# Side-chain changes in a nanobody against a YHS domain-containing protein

The target was a YHS domain-containing protein from Dinghuibacter: MKQLLTAGALVLMLASCFTPDKQPVATPSSNNMDTVKTYAVSLLDNTKDPFCGMPAGAGMTDTIHLNGKVIGFCSKECKEGFLKDPKGHPVTYK

The starting nanobody, numbered sequentially along its chain, was: QVQLVESGGGLVQAGGSLRLSCAASGSISSDYSVGWYRQAPGKQRDFLAVITPSGSTLYADSVKGRFTISRDNAKNTAYLQMNSLKVEDTAVYYCAAGNPSYDGYFYWGQGTQVTVSS

Structure prediction before any mutation:
């Protein structure tokens, strides 16, 4: 029986703290998303889509102007849902 | 850093079902909301569903009653169960995760194709 397998000795690296190169922050993996135009967060007065709750940084693709504010939505469907019942979906402003 | 990977897409006949998974390679902490979206060629991105950290859910009217979002925080995974699929559901499906308490950072998956044939 003399199988002195030191193969295990080489695997001790790695589990570790390697920071992945620039993991996609909604960019490289979103090649299918390249056609989705989004508003810069600085142009929006809300911090999150009032219908679905997603943060403004998720990429707001639609807006309305309401009482001098620019309110961003993550999709047309969220804007339509908000407009059906604005009181039921309070806007969180910056 | 979080990396999201969708799986479970494919070809299915109308009336059929699929379950999509959105697995995170980092912590989808209990503070993150997870959402599902889709985009068909030449169309805008559509919202489908979101599940909050507390487990509350919200659905787009177009999928309410047919789609169910859920999450398993122990597995860092969210799911979209899609029943009664229609040809109009054909699209690339994306999951997204974000922490509303942060400055709007949000993570997107690469997308998974769902094709519904008649």

Every structure and effect on binding described here came from computation, not experiment.

## Phenylalanine at 50, serine at 104

The binder was modified with phenylalanine in place of Val50 and serine in place of Gly104, and its predicted affinity fell sharply. In the reference, still the starting design, Val50 of CDR2 rested against target Cys52, while Gly104 of CDR3 grazed target Pro55. The variant could not be placed confidently, leaving the cause uncertain.

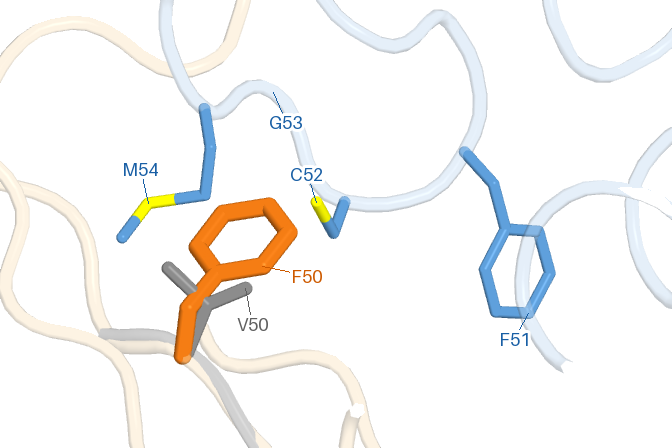
Phenylalanine in place of Val50, overlaid on the reference pose near target Phe51 to Met54, with the old side chain gray, the new orange and the target blue. Dashes in these pictures mark polar contacts in a single prediction; the text follows the consensus of the predictions, so the two can differ.

## Tyrosine at 104, leucine at 106

Introduced together, tyrosine in place of Gly104 and leucine in place of Phe106 compromised the predicted affinity. The CDR3 ring of Phe106 had lain against target Met54, Pro55 and Ala58. Leucine may have covered this nonpolar patch less well, but no reliable pose emerged, and the tyrosine could also have been responsible.

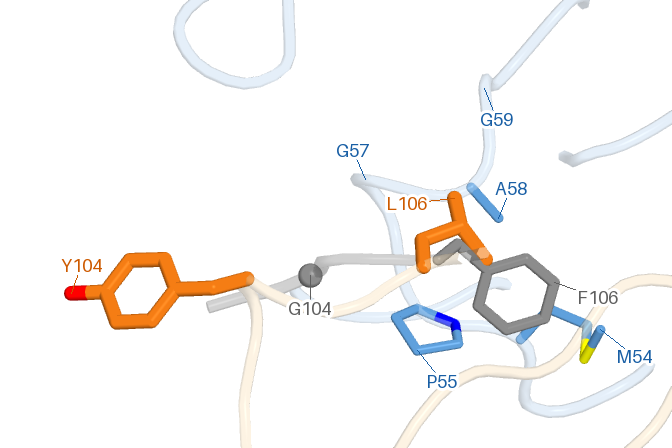
Tyrosine at 104 and leucine at 106, overlaid on the reference pose near target Met54, Pro55 and Ala58.

## Isoleucine at 106

The effect of isoleucine in place of Phe106, judged against the reference, was a reduction in predicted binding. The pose was uncertain, but this change stood alone. Isoleucine kept the hydrophobic character, so the target's Met54 and Pro55 probably favored a broad, flat ring over a branched chain.

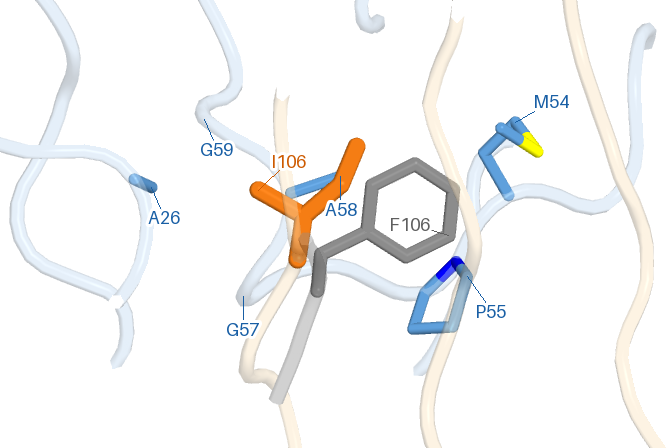
Isoleucine at 106, overlaid on the reference pose near target Met54, Pro55 and Ala58.

## Proline at 104

With proline in place of Gly104, the binder's computed affinity dropped steeply. The glycine's slight touch on target Pro55 hardly explained this, and the variant had no dependable pose. Proline restricts the backbone and lacks an amide hydrogen, so it may have distorted CDR3.

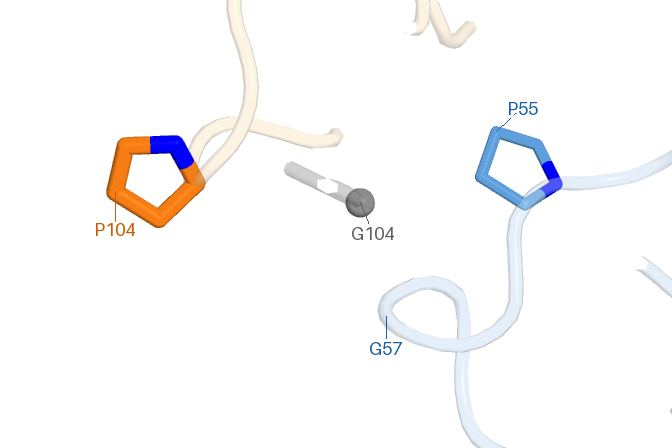
Proline at 104, overlaid on the reference pose near target Pro55 and Gly57.

## Threonine at 56, arginine at 105

Threonine in place of Ser56 and arginine in place of Tyr105 gave a weaker predicted affinity. Neither original residue, in CDR2 and CDR3 respectively, had touched the target consistently, and the variant's placement was uncertain. The contacts offered no explanation.

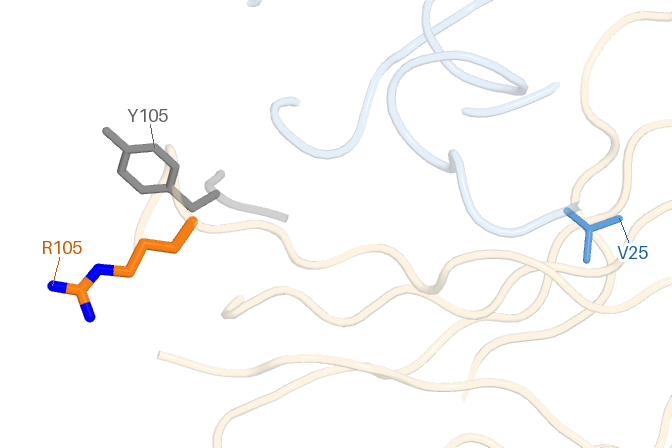
Arginine at 105, shown with target Val25.

## Tyrosine at 50, valine at 58

The modelled effect of tyrosine in place of Val50 and valine in place of Leu58 was a large reduction in binding. These CDR2 residues had met target Cys52 and Phe51, respectively. Tyrosine could have crowded the first contact, or the shorter valine fallen short of the second; no trustworthy pose was available to decide.

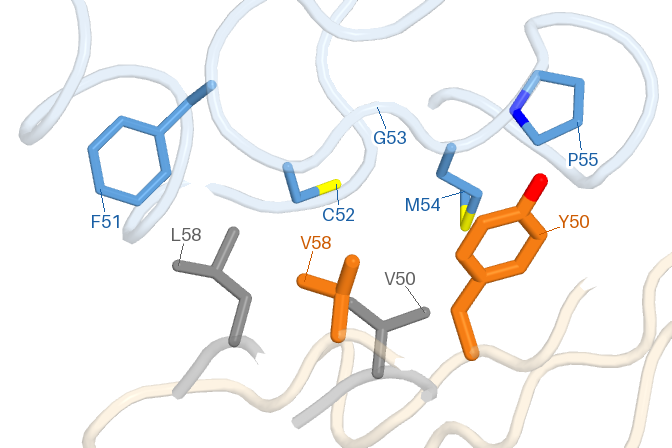
Tyrosine at 50 and valine at 58, shown with target Phe51 to Pro55.

## Phenylalanine at 58, histidine at 107

The binder received phenylalanine in place of Leu58 and histidine in place of Tyr107, and its predicted affinity fell. Leu58 had leaned on target Phe51, whereas Tyr107 of CDR3 had no stable partner on the target. Aromatic rings can pair well, but this variant yielded no convincing pose to show such a pairing.

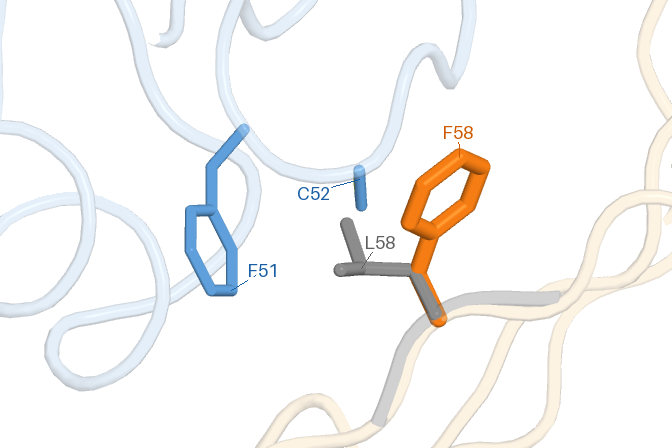
Phenylalanine at 58, overlaid on the reference pose near target Phe51 and Cys52.

## Glycine at 50, phenylalanine at 100

Glycine in place of Val50 and phenylalanine in place of Pro100 severely compromised the computed affinity. Glycine removed the side chain that had met target Cys52, while CDR3 lost a rigid proline that had brushed target Gly53. Either could have mattered, and the pose was unresolved.

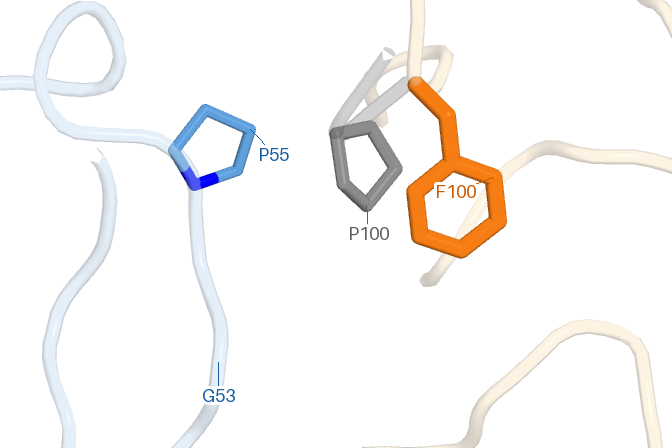
Phenylalanine at 100, overlaid on the reference pose near target Gly53 and Pro55.

## Phenylalanine at 59, aspartate at 98

The effect of phenylalanine in place of Tyr59 and aspartate in place of Gly98 was a steep decline in predicted binding. Tyr59 of CDR2 had only skimmed target Phe51, and Gly98 of CDR3 had made no lasting contact. A charge near the target's nonpolar Pro55 may have been costly, though the variant had no reliable pose to confirm it.

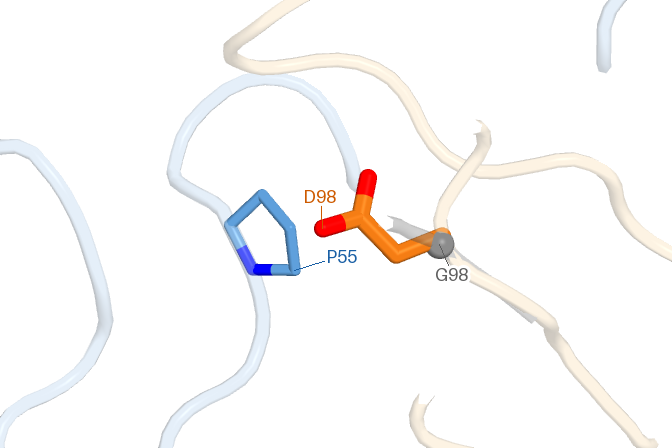
Aspartate at 98, overlaid on the reference pose near target Pro55.

## Leucine at 50, tryptophan at 106

Modified with leucine in place of Val50 and tryptophan in place of Phe106, the binder lost predicted affinity. Both changes enlarged hydrophobic side chains already in contact, one with target Cys52 and the other with target Met54, Pro55 and Ala58. The pose was doubtful, and this variant alone could not separate them.

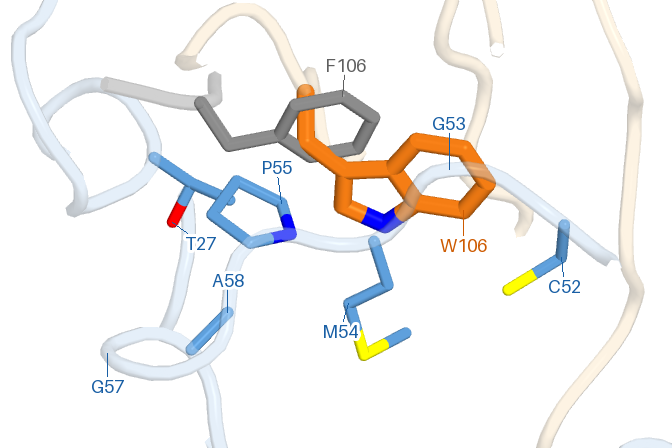
Tryptophan at 106, shown with target Gly53, Met54, Pro55 and Ala58.

## Tryptophan at 106

Introduced by itself, tryptophan in place of Phe106 improved the predicted affinity. The larger ring kept target Met54 and Pro55 and exchanged Ala58 for Gly53, plausibly covering this stretch better. The pose shifted: binder Gln39 gained packing and a backbone hydrogen bond with target Asp34, and binder Asp46 settled against target Glu77.

This variant became the reference. It also implicated leucine at 50 in the preceding loss, suggesting little spare room beside target Cys52.

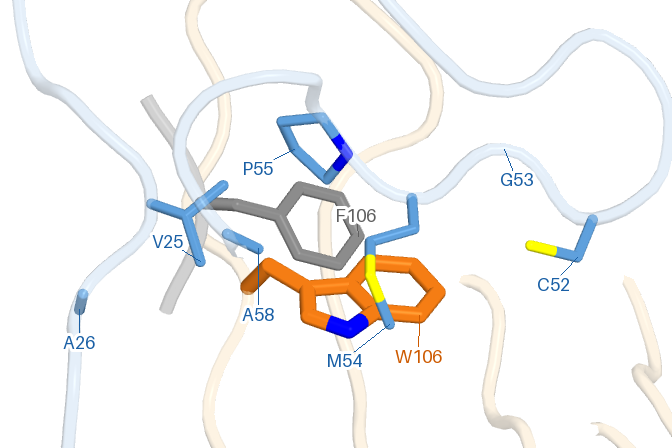
Tryptophan at 106, shown with target Gly53, Met54 and Pro55.

## Valine at 59, phenylalanine at 102

Judged against the new reference, valine in place of Tyr59 and phenylalanine in place of Tyr102 reduced predicted binding. Position 59 lost its faint contact with target Phe51, while 102 in CDR3 began to graze target Pro55. The pose moved, and binder Gln110 lost its backbone hydrogen bond to target Asn32, so the cost may have been indirect.

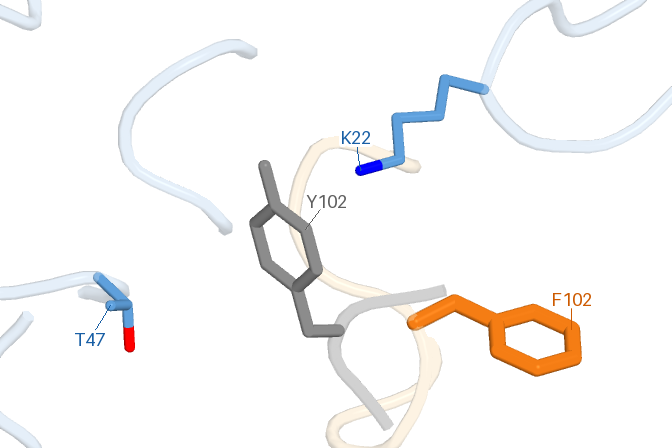
Phenylalanine at 102, shown with target Lys22 and Thr47.

## Lysine at 58, valine at 104

The binder took lysine in place of Leu58 and valine in place of Gly104, and its predicted affinity rose greatly. Lysine kept leucine's packing against target Phe51 and His89 and added hydrogen bonds to the Phe51 backbone and to His89. Its long hydrocarbon stem and polar tip seemed to suit this mixed surface. Val104 lightly touched target Pro24, Val25, Pro55 and Gly57, where glycine now had no steady contact.

In the binder's framework, Asp46 gained a salt bridge to target Lys76, the Phe47 backbone bonded to target Glu77, and Gln39 met target Met33, although Tyr37 left target Cys74. Both changes were carried forward, their separate contributions unknown.

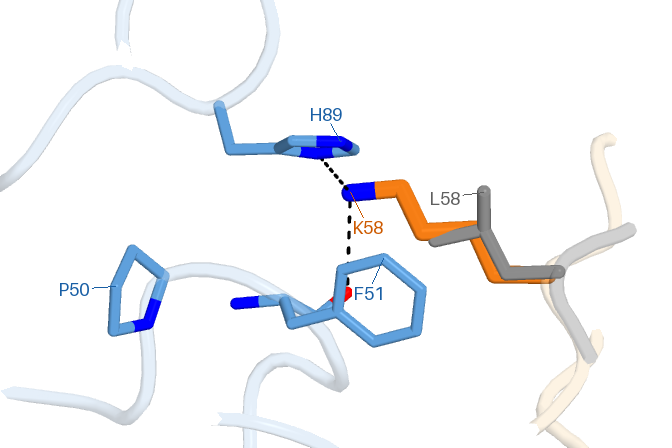
Lysine at 58, shown with target Pro50, Phe51 and His89.

## Arginine at 105, phenylalanine at 106

Arginine in place of Tyr105 and phenylalanine in place of Trp106 gave a lower modelled affinity. By now Tyr105 lay against target Pro24, Val25 and Ala26; arginine gave these up and merely brushed target Pro55. Phenylalanine again reached target Ala58 instead of Gly53. Both changes shed aromatic surface, a likely cost against these nonpolar residues.

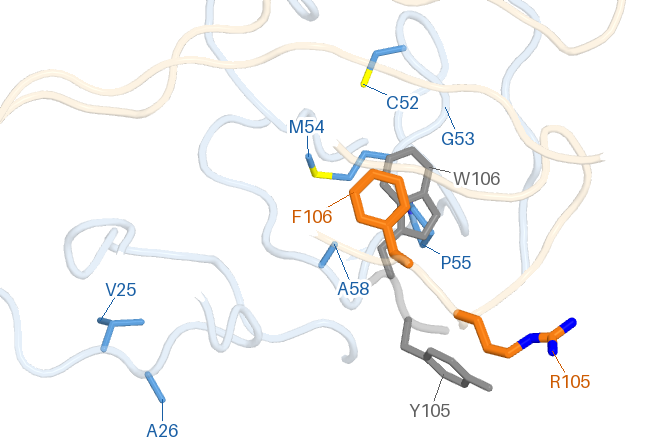
Arginine at 105 and phenylalanine at 106, shown with target Val25, Ala26 and Gly53 to Pro55.

## Phenylalanine at 98, threonine at 103

The effect of phenylalanine in place of Gly98 and threonine in place of Asp103 was an improvement in predicted binding. Where glycine had offered no stable contact, the ring packed along target Cys52, Gly53, Met54 and Pro55. Thr103 nestled against target Lys48 and Pro55, whereas aspartate had only skimmed the proline. Both plausibly suited this largely nonpolar loop, but neither was tested alone.

Binder Tyr37 regained target Cys74, and Trp106 added target Gly57 and Ala58. Binder Gln39, Gly42 and Arg45 lost contacts with target Met33, Asp34 and Met54, respectively. This variant became the reference.

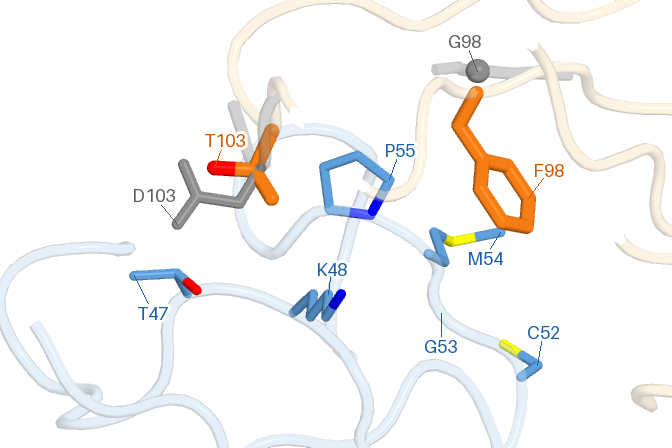
Phenylalanine at 98 and threonine at 103, with the old binder overlaid on the new pose, near target Lys48 and Cys52 to Pro55.

## Phenylalanine at 59, tryptophan at 98

With phenylalanine in place of Tyr59 and tryptophan in place of Phe98, the binder's predicted affinity held about steady. Position 59 still just touched target Phe51. Tryptophan kept target Gly53 to Pro55 and hydrogen-bonded to the Gly53 backbone, but lost Cys52. Binder Tyr105 gained a hydrogen bond to the backbone of target Pro20, while the binder's Pro100 backbone lost one to target Lys48.

These exchanges apparently balanced, and the reference was kept. The tolerance of Phe59 here pointed toward Asp98 as the cause of the earlier loss, though the surrounding sequence differed.

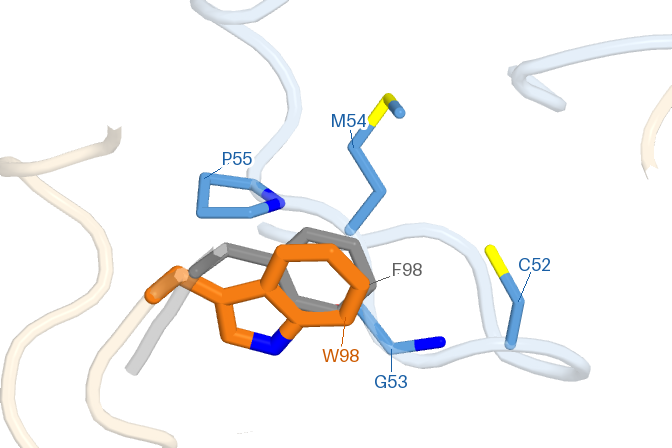
Tryptophan at 98, shown with target Cys52 to Pro55.

## The resulting design

The best design carried Lys58, Phe98, Thr103, Val104 and Trp106, and was predicted to bind far better than the start, with a confidently modelled interface: QVQLVESGGGLVQAGGSLRLSCAASGSISSDYSVGWYRQAPGKQRDFLAVITPSGSTKYADSVKGRFTISRDNAKNTAYLQMNSLKVEDTAVYYCAAFNPSYTVYWYWGQGTQVTVSS

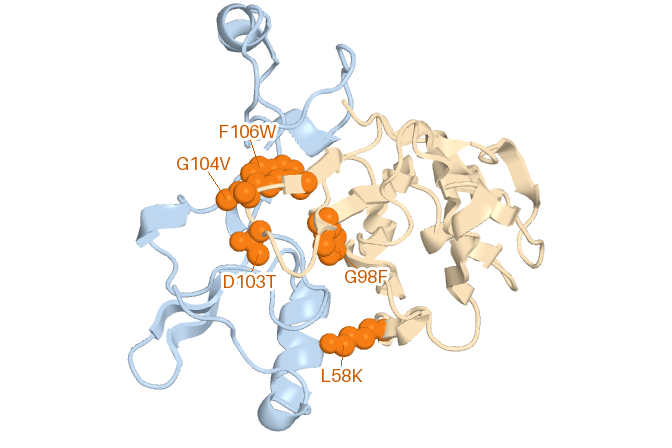
The final complex, with the target pale blue, the binder pale orange and the changed side chains as orange spheres.

## What the predictions favored

The predictions favored a binder that covered the target's loop from Phe51 to Pro55. They preferred aromatic rings at binder positions 98 (phenylalanine or tryptophan) and 106 (tryptophan), and compact valine at 50 against target Cys52. Lysine at 58 combined packing with hydrogen bonding at target Phe51 and His89. Threonine at 103 and valine at 104 also belonged to improved variants, though never in isolation.

The binder's unchanged framework carried much of the remaining interface. Tyr37, Phe47, Tyr94 and Trp108 supplied aromatic packing, Arg45 hydrogen-bonded to the target's backbone, and Asp61 formed a salt bridge with target Lys84. Binder Asp46 remained near the like charge of target Glu77, but no replacement was tried.

The clearest changes to avoid were proline at 104, isoleucine at 106 and leucine at 50. The predictions also disfavored glycine or aromatic rings at 50, aspartate at 98, arginine at 105 and leucine at 106, with less certainty because each came paired with another change.